# Designing a minibinder for SecB

The target is preprotein translocase subunit SecB from Lactococcus.

Target sequence: MATLKFKNYFIESFSFRENNNFDIESENLDVDFNPKAVVNIIEDADMAAVLLSCTLGDESKIDCPFTGEVSLTGIFEIEYDKSDNEDVKLANDFLSQNSITILFPYLRSFIADMTLRTNKFPAFILQPFNVVEMVKDKDSVTVRRLKK

Starting binder: QISPSEAVTVELIDDDPDDDNTRTETFIFRDRDGRELYRLTIRWTRIGGRIRPQITLEALGPVYPEDAVNALSDLLYQLL

Computed backbone of the complex, before any changes:
């Protein structure tokens, strides 16, 4: 049996910049969302730090009003039988997929707050995101195992 | 509460107010055969007028279909 406990998260960094190429007459706004994750497993402590980051927008697009970046770290406890190969697989799946699923609402909330606070744009709210598809892209999720 | 036409069903099985400031909800995720996949426990705690969730996810079986991860995502999107 494997158990994943979400302990806390922290914002590591963020940025926001207006796109100088933005056409104010654009009727439909398009802000690309490009997430990536790094899962740092600290096996001796039964802990993981999951760095979830993204870029927002593409400055070359005239219908993109801004660009930005956000990085946050989620802190998780993971309990599993390290001698049981099925538990090890479950723990890896939890940390590569379910941890991101838990963190996504916090990323969404922060982006909405960040964009609203500019007093230039309405809050930008991320749509539901398919974490399974993100994980299938081998460049989007990296798992690292660290000694204490 | 979740449509039975989906590959994974989500059921609220326990909703227990722990005290005036805390409430614990427990959800069970099942496949089409009724096999339990996840137990999700959310402990909602009110601190200074804010409600903070504590989230525990337990694996109840050796296999996690892709639809189970998507069902978890949909539920958390609605709750958080």
């Amino acid at each position: 049996m494997a158990t994943l406990k979400f302990k806390n998260y922290f914002i590591e960094s963020f940025s926001f910049r207006e796109n100088n190429n933005f056409d104010i007459e654009s009727e439909n706004l398009d802000v690309d969302f490009n997430p990536k994750a790094v899962v740092n497993i600290i096996e001796d402590a039964d802990m993981a730090a999951v760095l979830l980051s993204c870029t927002l927008g593409d400055e070359s697009k005239i219908d993109c009003p801004f660009t930005g970046e956000v990085s946050l770290t989620g802190i998780f406890e993971i309990e599993y039988d390290k001698s049981d190969n099925e538990d090890v697989k479950l723990a890896n799946d939890f940390l590569s997929q379910n941890s991101i699923t838990i963190l996504f609402p916090y990323l969404r909330s922060f982006i909405a707050d960040m964009t609203l606070r500019t007093n230039k744009f309405p809050a930008f709210i991320l749509q539901p995101f398919n974490v399974v598809e993100m994980v299938k892209d081998k460049d989007s999720v990296t798992v690292r195992r660290l000694k204490k | 509460q979740i449509s039975p036409s989906e590959a994974v069903t989500v059921e609220l099985i326990d909703d227990d107010p722990d005290d005036d400031n805390t409430r614990t909800e427990t959800f069970i995720f099942r496949d089409r055969d009724g096999r339990e996949l996840y137990r999700l426990t959310i402990r909602w705690t009110r601190i200074g007028g804010r409600i903070r969730p504590q989230i525990t996810l337990e694996a109840l079986g050796p296999v996690y279909p892709e639809d189970a991860v998507n069902a978890l995502s949909d539920l958390l999107y609605q709750l958080l």

None of these binders has been made or tested, and every structure and binding effect described is a prediction.

## Strand 4 and helix 1

The first step is L57Y. In the binder's strand 4, L57 makes a backbone hydrogen bond with target L4 and packs against target F94 and N98. Computed binding goes down, so leucine stays. The variant has no reliable docked structure, possibly because tyrosine is too bulky for this site.

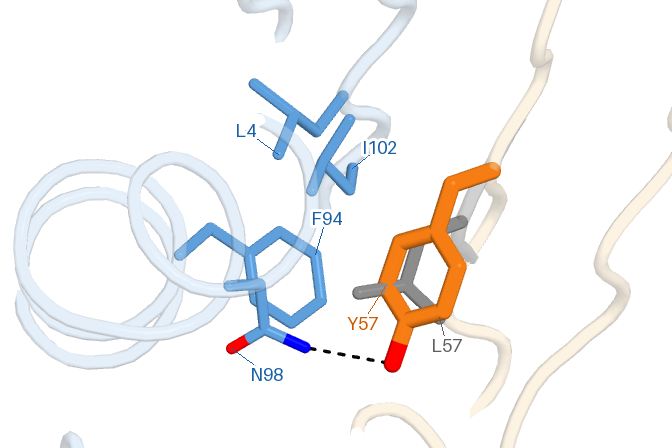
Binder mutation L57Y beside target L4, F94, N98 and I102, with the old side chain gray, the new one orange and target residues blue. Dashes in these pictures mark polar contacts in a single prediction; the text follows the consensus of the predictions, so the two can differ.

The next step combines E58K, G61M and Y77I. E58 rests on target T3, loop residue G61 grazes target L90, and Y77 in helix 1 packs on target R108 and P128, with a backbone hydrogen bond to R108. The variant is predicted to bind better and becomes the best design so far. I77 loses that bond but adds target F104 to its packing, while K58 and M61 touch little. Binder E66 trades a salt bridge with target K136 for a hydrogen bond to target N130. Isoleucine may suit the nonpolar patch, though no single mutation can take the credit.

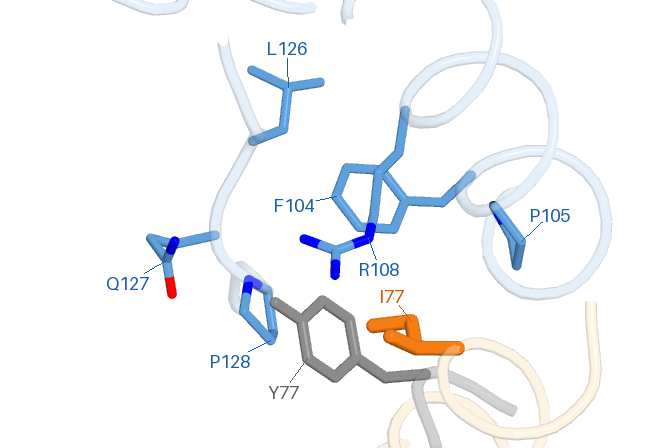
Y77I near target F104, R108 and P128.

S73D alters a helix 1 serine that only brushes target T101. Computed binding drops sharply. D73 hydrogen-bonds to target Q97, N98 and T101, but binder Y38, Y64 and E66 lose contacts elsewhere. The new bonds probably cannot repay the cost of taking a charge out of water and disturbing the fit.

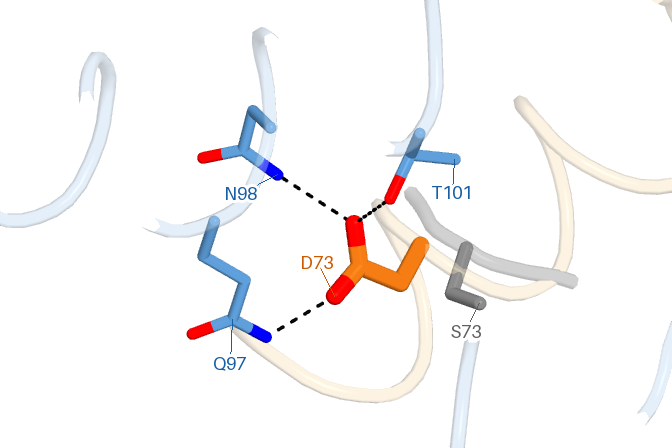
S73D with target Q97, N98 and T101, the old binder overlaid on the new pose.

## Strand 4 and its neighbors

R39D and Y64M come together. R39 in strand 3 has no stable target contact, while loop residue Y64 lies against target L90 and F94. Computed binding goes up, and both mutations are kept. Neither new residue holds a steady contact, and binder L57 loses target F94, so the contacts do not explain the gain.

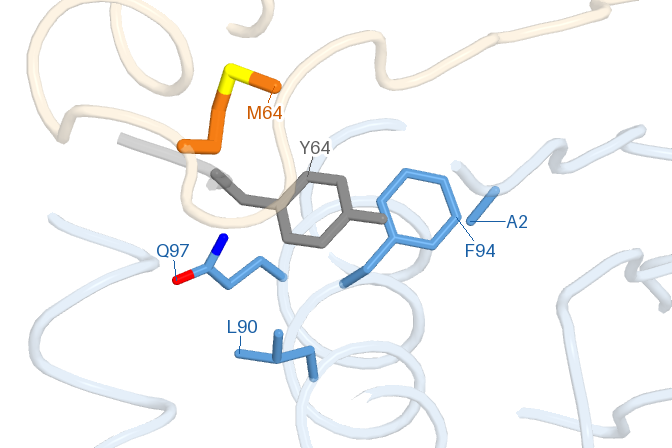
Y64M near target L90, F94 and Q97.

T56F and V63A replace a strand 4 threonine resting on target K5 and a loop valine that grazes target L90. This variant is predicted to bind much worse, and its placement is uncertain. Both mutations remove β-branched side chains, which restrict backbone motion, but either could be responsible.

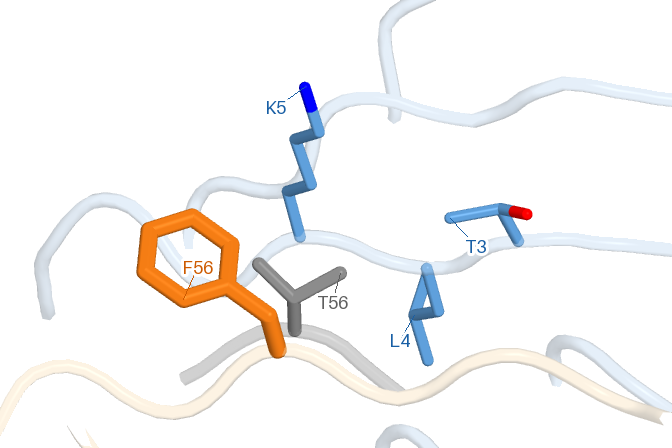
T56F beside target T3, L4 and K5, overlaid on the earlier design's pose.

Next come R52M, L57K and V63L. R52 in strand 4 hydrogen-bonds to target N8, L57 pairs with target L4 and packs on N98, and V63 skims target L90. Computed binding falls steeply, leaving no dependable pose. Methionine cannot replace arginine's hydrogen bonding, and lysine brings charge to a largely nonpolar site; both may contribute.

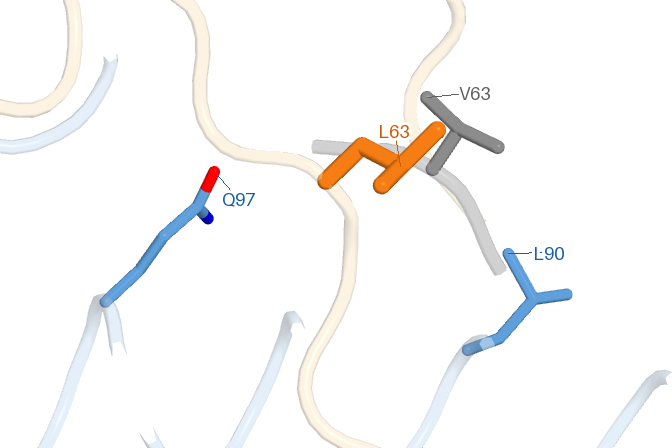
V63L near target L90 and Q97, overlaid on the earlier design's pose.

I51L changes a strand 4 residue with no steady target contact. Computed binding is about the same, and I51 is retained. Leucine also stays clear of the target, which likely explains why this conservative swap matters so little.

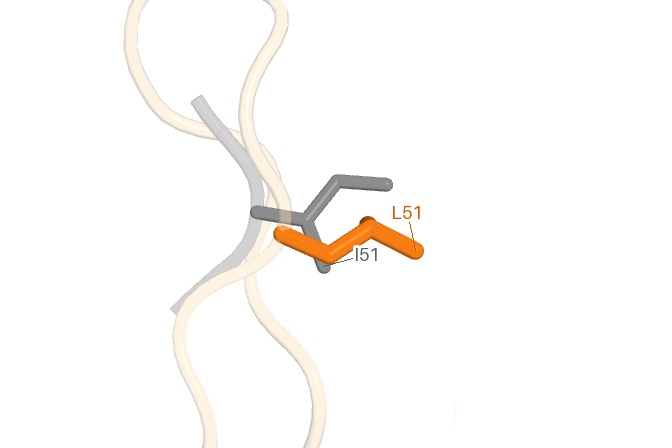
I51L, with no target residue close enough to draw.

The following step makes L57S, P62D and M64L. L57 sits against target L4 and N98; in the loop, P62 just reaches target L90 and M64 has no lasting contact. The result is predicted to bind far worse, with no trustworthy structure for the complex. Serine may leave a cavity, and losing proline may loosen the loop.

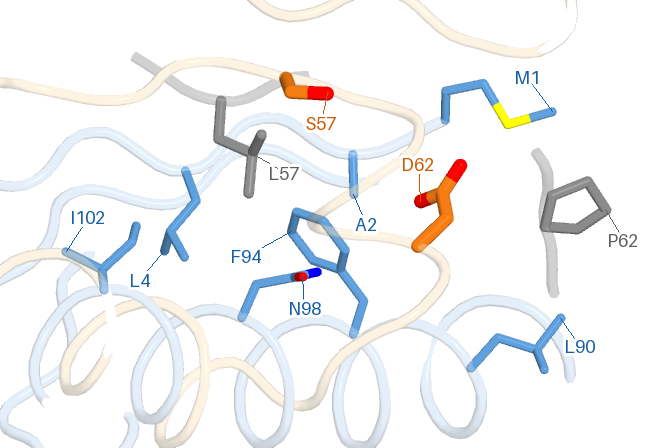
L57S and P62D near target L4, L90, F94 and N98, overlaid on the earlier design's pose.

## Along the strand, helix and tail

L57I and L76T alter the leucine at target L4 and N98 and a helix 1 leucine that packs on target T101 and I102. Computed binding goes down a long way. I57 keeps the backbone bond and packs on target F94, N98 and I102, but T76 only grazes target T101 and P105, and binder I77 loses its packing on target R108. Threonine, smaller and less suited to a helix, is a plausible cause, although isoleucine is not cleared.

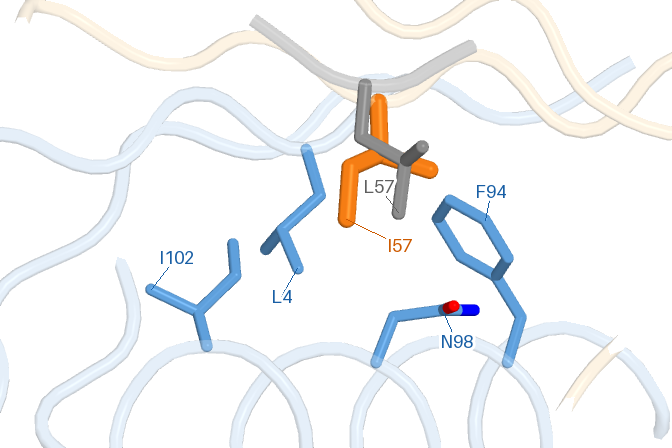
L57I among target L4, F94, N98 and I102.

M61S, E66D and I77Y follow. M61 has no steady contact, E66 in helix 1 bonds to target N130 and packs on V132 near the like-charged E133, and I77 covers target F104, R108 and P128. The variant is predicted to bind worse. S61 brushes target L90, and the shorter D66 keeps V132 but loses N130. Y77 regains its backbone bond to target R108 and reaches Q127, yet gives up F104. Losing N130 and F104 may outweigh these gains.

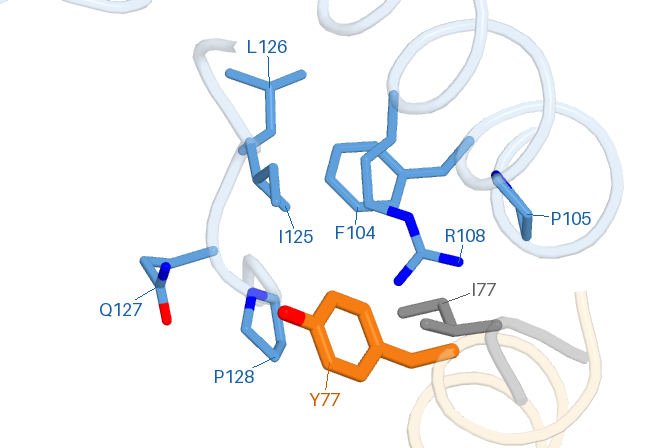
I77Y near target F104, R108, Q127 and P128.

Another step pairs L57S with M61L, changing the leucine at target L4 and N98 and a methionine without a stable contact. A large fall in computed binding follows, and the pose is unresolved. Since both variants with S57 behave this way, lost packing at 57 is the likelier cause.

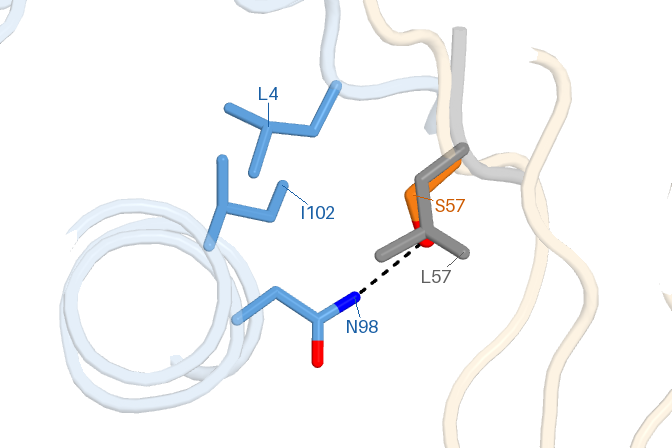
L57S beside target L4, N98 and I102.

L80T changes the binder's last residue, which lies on target P105 and Y106. Computed binding hardly moves, and leucine is kept. T80 barely reaches either residue, suggesting that this packing contributes little.

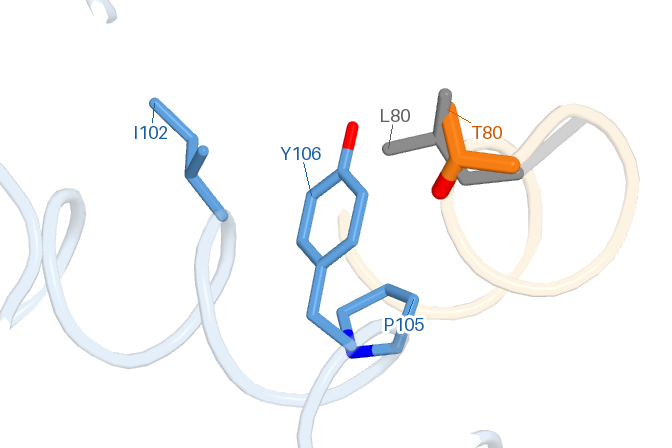
L80T near target I102, P105 and Y106.

## Around target F94 and the target's first strand

Y38L replaces a strand 3 tyrosine that packs on and hydrogen-bonds to target N98. Computed binding goes up, making this the best design so far. L38 packs on target F94 instead, and binder L57 gains packing on target L4, F94 and I102. Binder M64 now also lies on target F94 and N98. The smaller side chain seems to let a hydrophobic cluster close, more than repaying the lost bond.

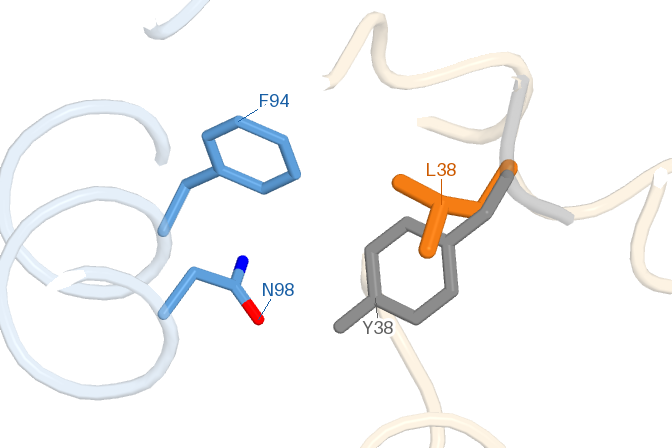
Y38L beside target F94 and N98.

L12E, T56E and M64D each introduce an acid. L12 in strand 1 has no steady target contact, T56 rests on target K5, and M64 on target F94 and N98. The variant is predicted to bind much worse. E12 stays off the target, E56 still packs on K5 without a salt bridge, and D64 merely brushes target Q97. Lost packing at 64 may be to blame, though E12 could also disturb the binder's fold.

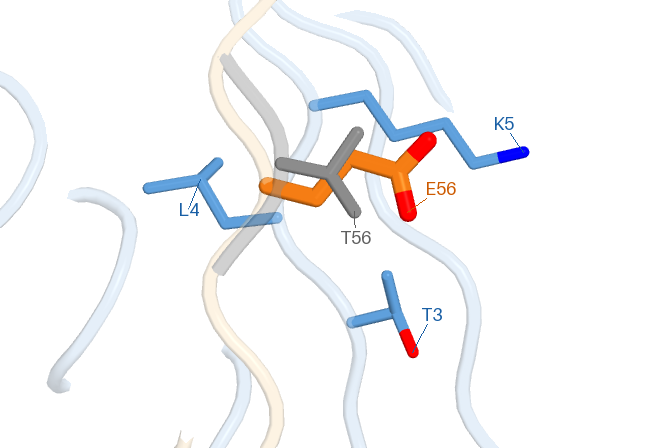
T56E beside target T3, L4 and K5.

V63E acts alone, on the valine that skims target L90. Computed binding plunges. E63 touches L90 just as lightly, while binder P62 loses target M1 and binder A59 and V69 gain contacts. These shifts explain little, but a charge may be unwelcome beside the nonpolar L90.

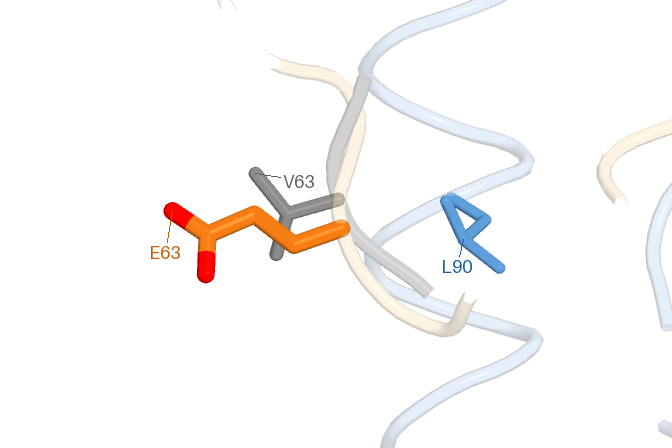
V63E near target L90.

R52P joins T56E and M64D in the next step. R52 bonds to target N8, T56 touches target K5, and M64 covers target F94 and N98. Computed binding is far lower. P52 packs on target F6, N8, Y9 and Y106 but loses the hydrogen bond, E56 rests on target T3 and K5, and D64 has no steady contact. Proline may distort the strand, although the two acids shared with the L12E variant could suffice.

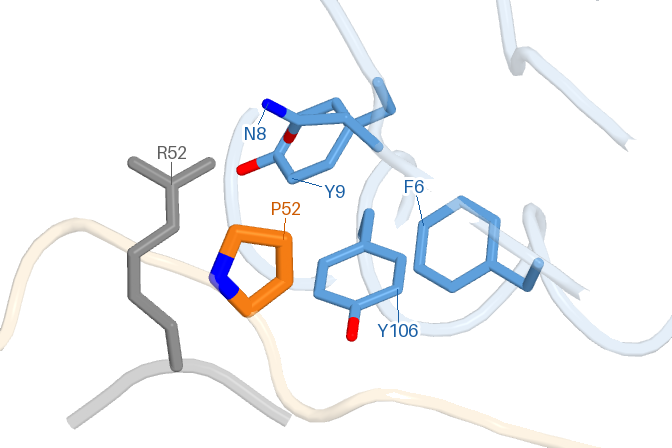
R52P near target F6, N8, Y9 and Y106.

P62F and I77Q replace the proline on target M1 and the isoleucine on target F104, R108 and P128. The pair is predicted to bind far worse. F62 spreads over target A2, Y80, D87, L90, A91 and F94, while Q77 keeps F104 and hydrogen-bonds to R108 but loses P128. Binder L38 loses target F94, and L57 loses its packing on target L4 and I102. The large ring may pry that cluster apart, though glutamine could share the blame.

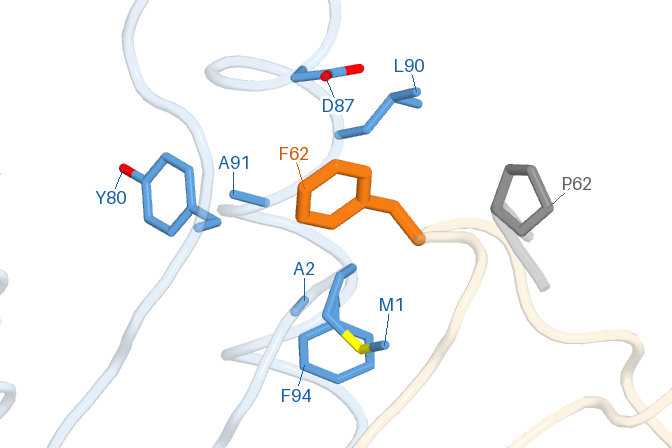
P62F among target A2, Y80, D87, L90, A91 and F94.

## The final complex

The best design overall carries Y38L, R39D, E58K, G61M, Y64M and Y77I. It is predicted to bind far better than the start, and its interface is modelled with confidence.

Final binder: QISPSEAVTVELIDDDPDDDNTRTETFIFRDRDGRELLDLTIRWTRIGGRIRPQITLKALMPVMPEDAVNALSDLLIQLL

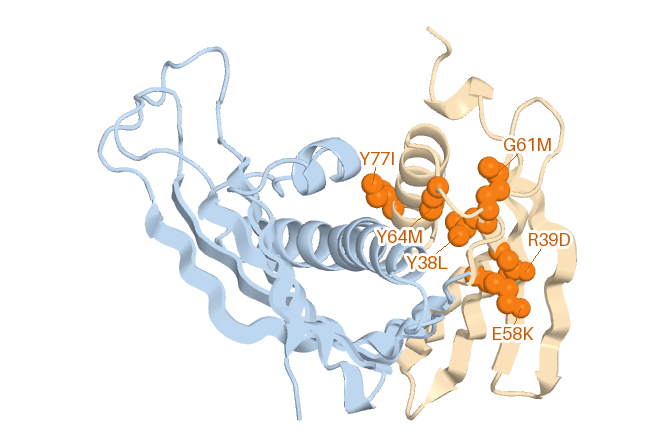
The final complex, with the target pale blue, the binder pale orange and side chains that differ from the start as orange spheres.

## What SecB wants from a binder

The predictions favor a strand paired with the target's edge, with binder I55, L57 and A59 making backbone bonds to target F6, L4 and A2. Beside it, they favor medium-sized hydrophobic side chains around target F94: leucine at 38 and 57 and, less certainly, methionine at 64. Every variant that replaces L57 is predicted to bind worse, though only tyrosine is tried alone.

Along helix 1, the favored design has leucines at 72 and 76 against target T101 and isoleucine at 77 against target F104 and P128. Binder R52 and E66 supply flanking hydrogen bonds to target N8 and N130. Positions 51 and 80 tolerate the swaps tried.

The predictions argue against D73 and E63 and, from combined mutations only, against D64, a small polar residue at 57 or 76, and a large ring at 62. Extra contacts do not appear to help when they disturb the central packing.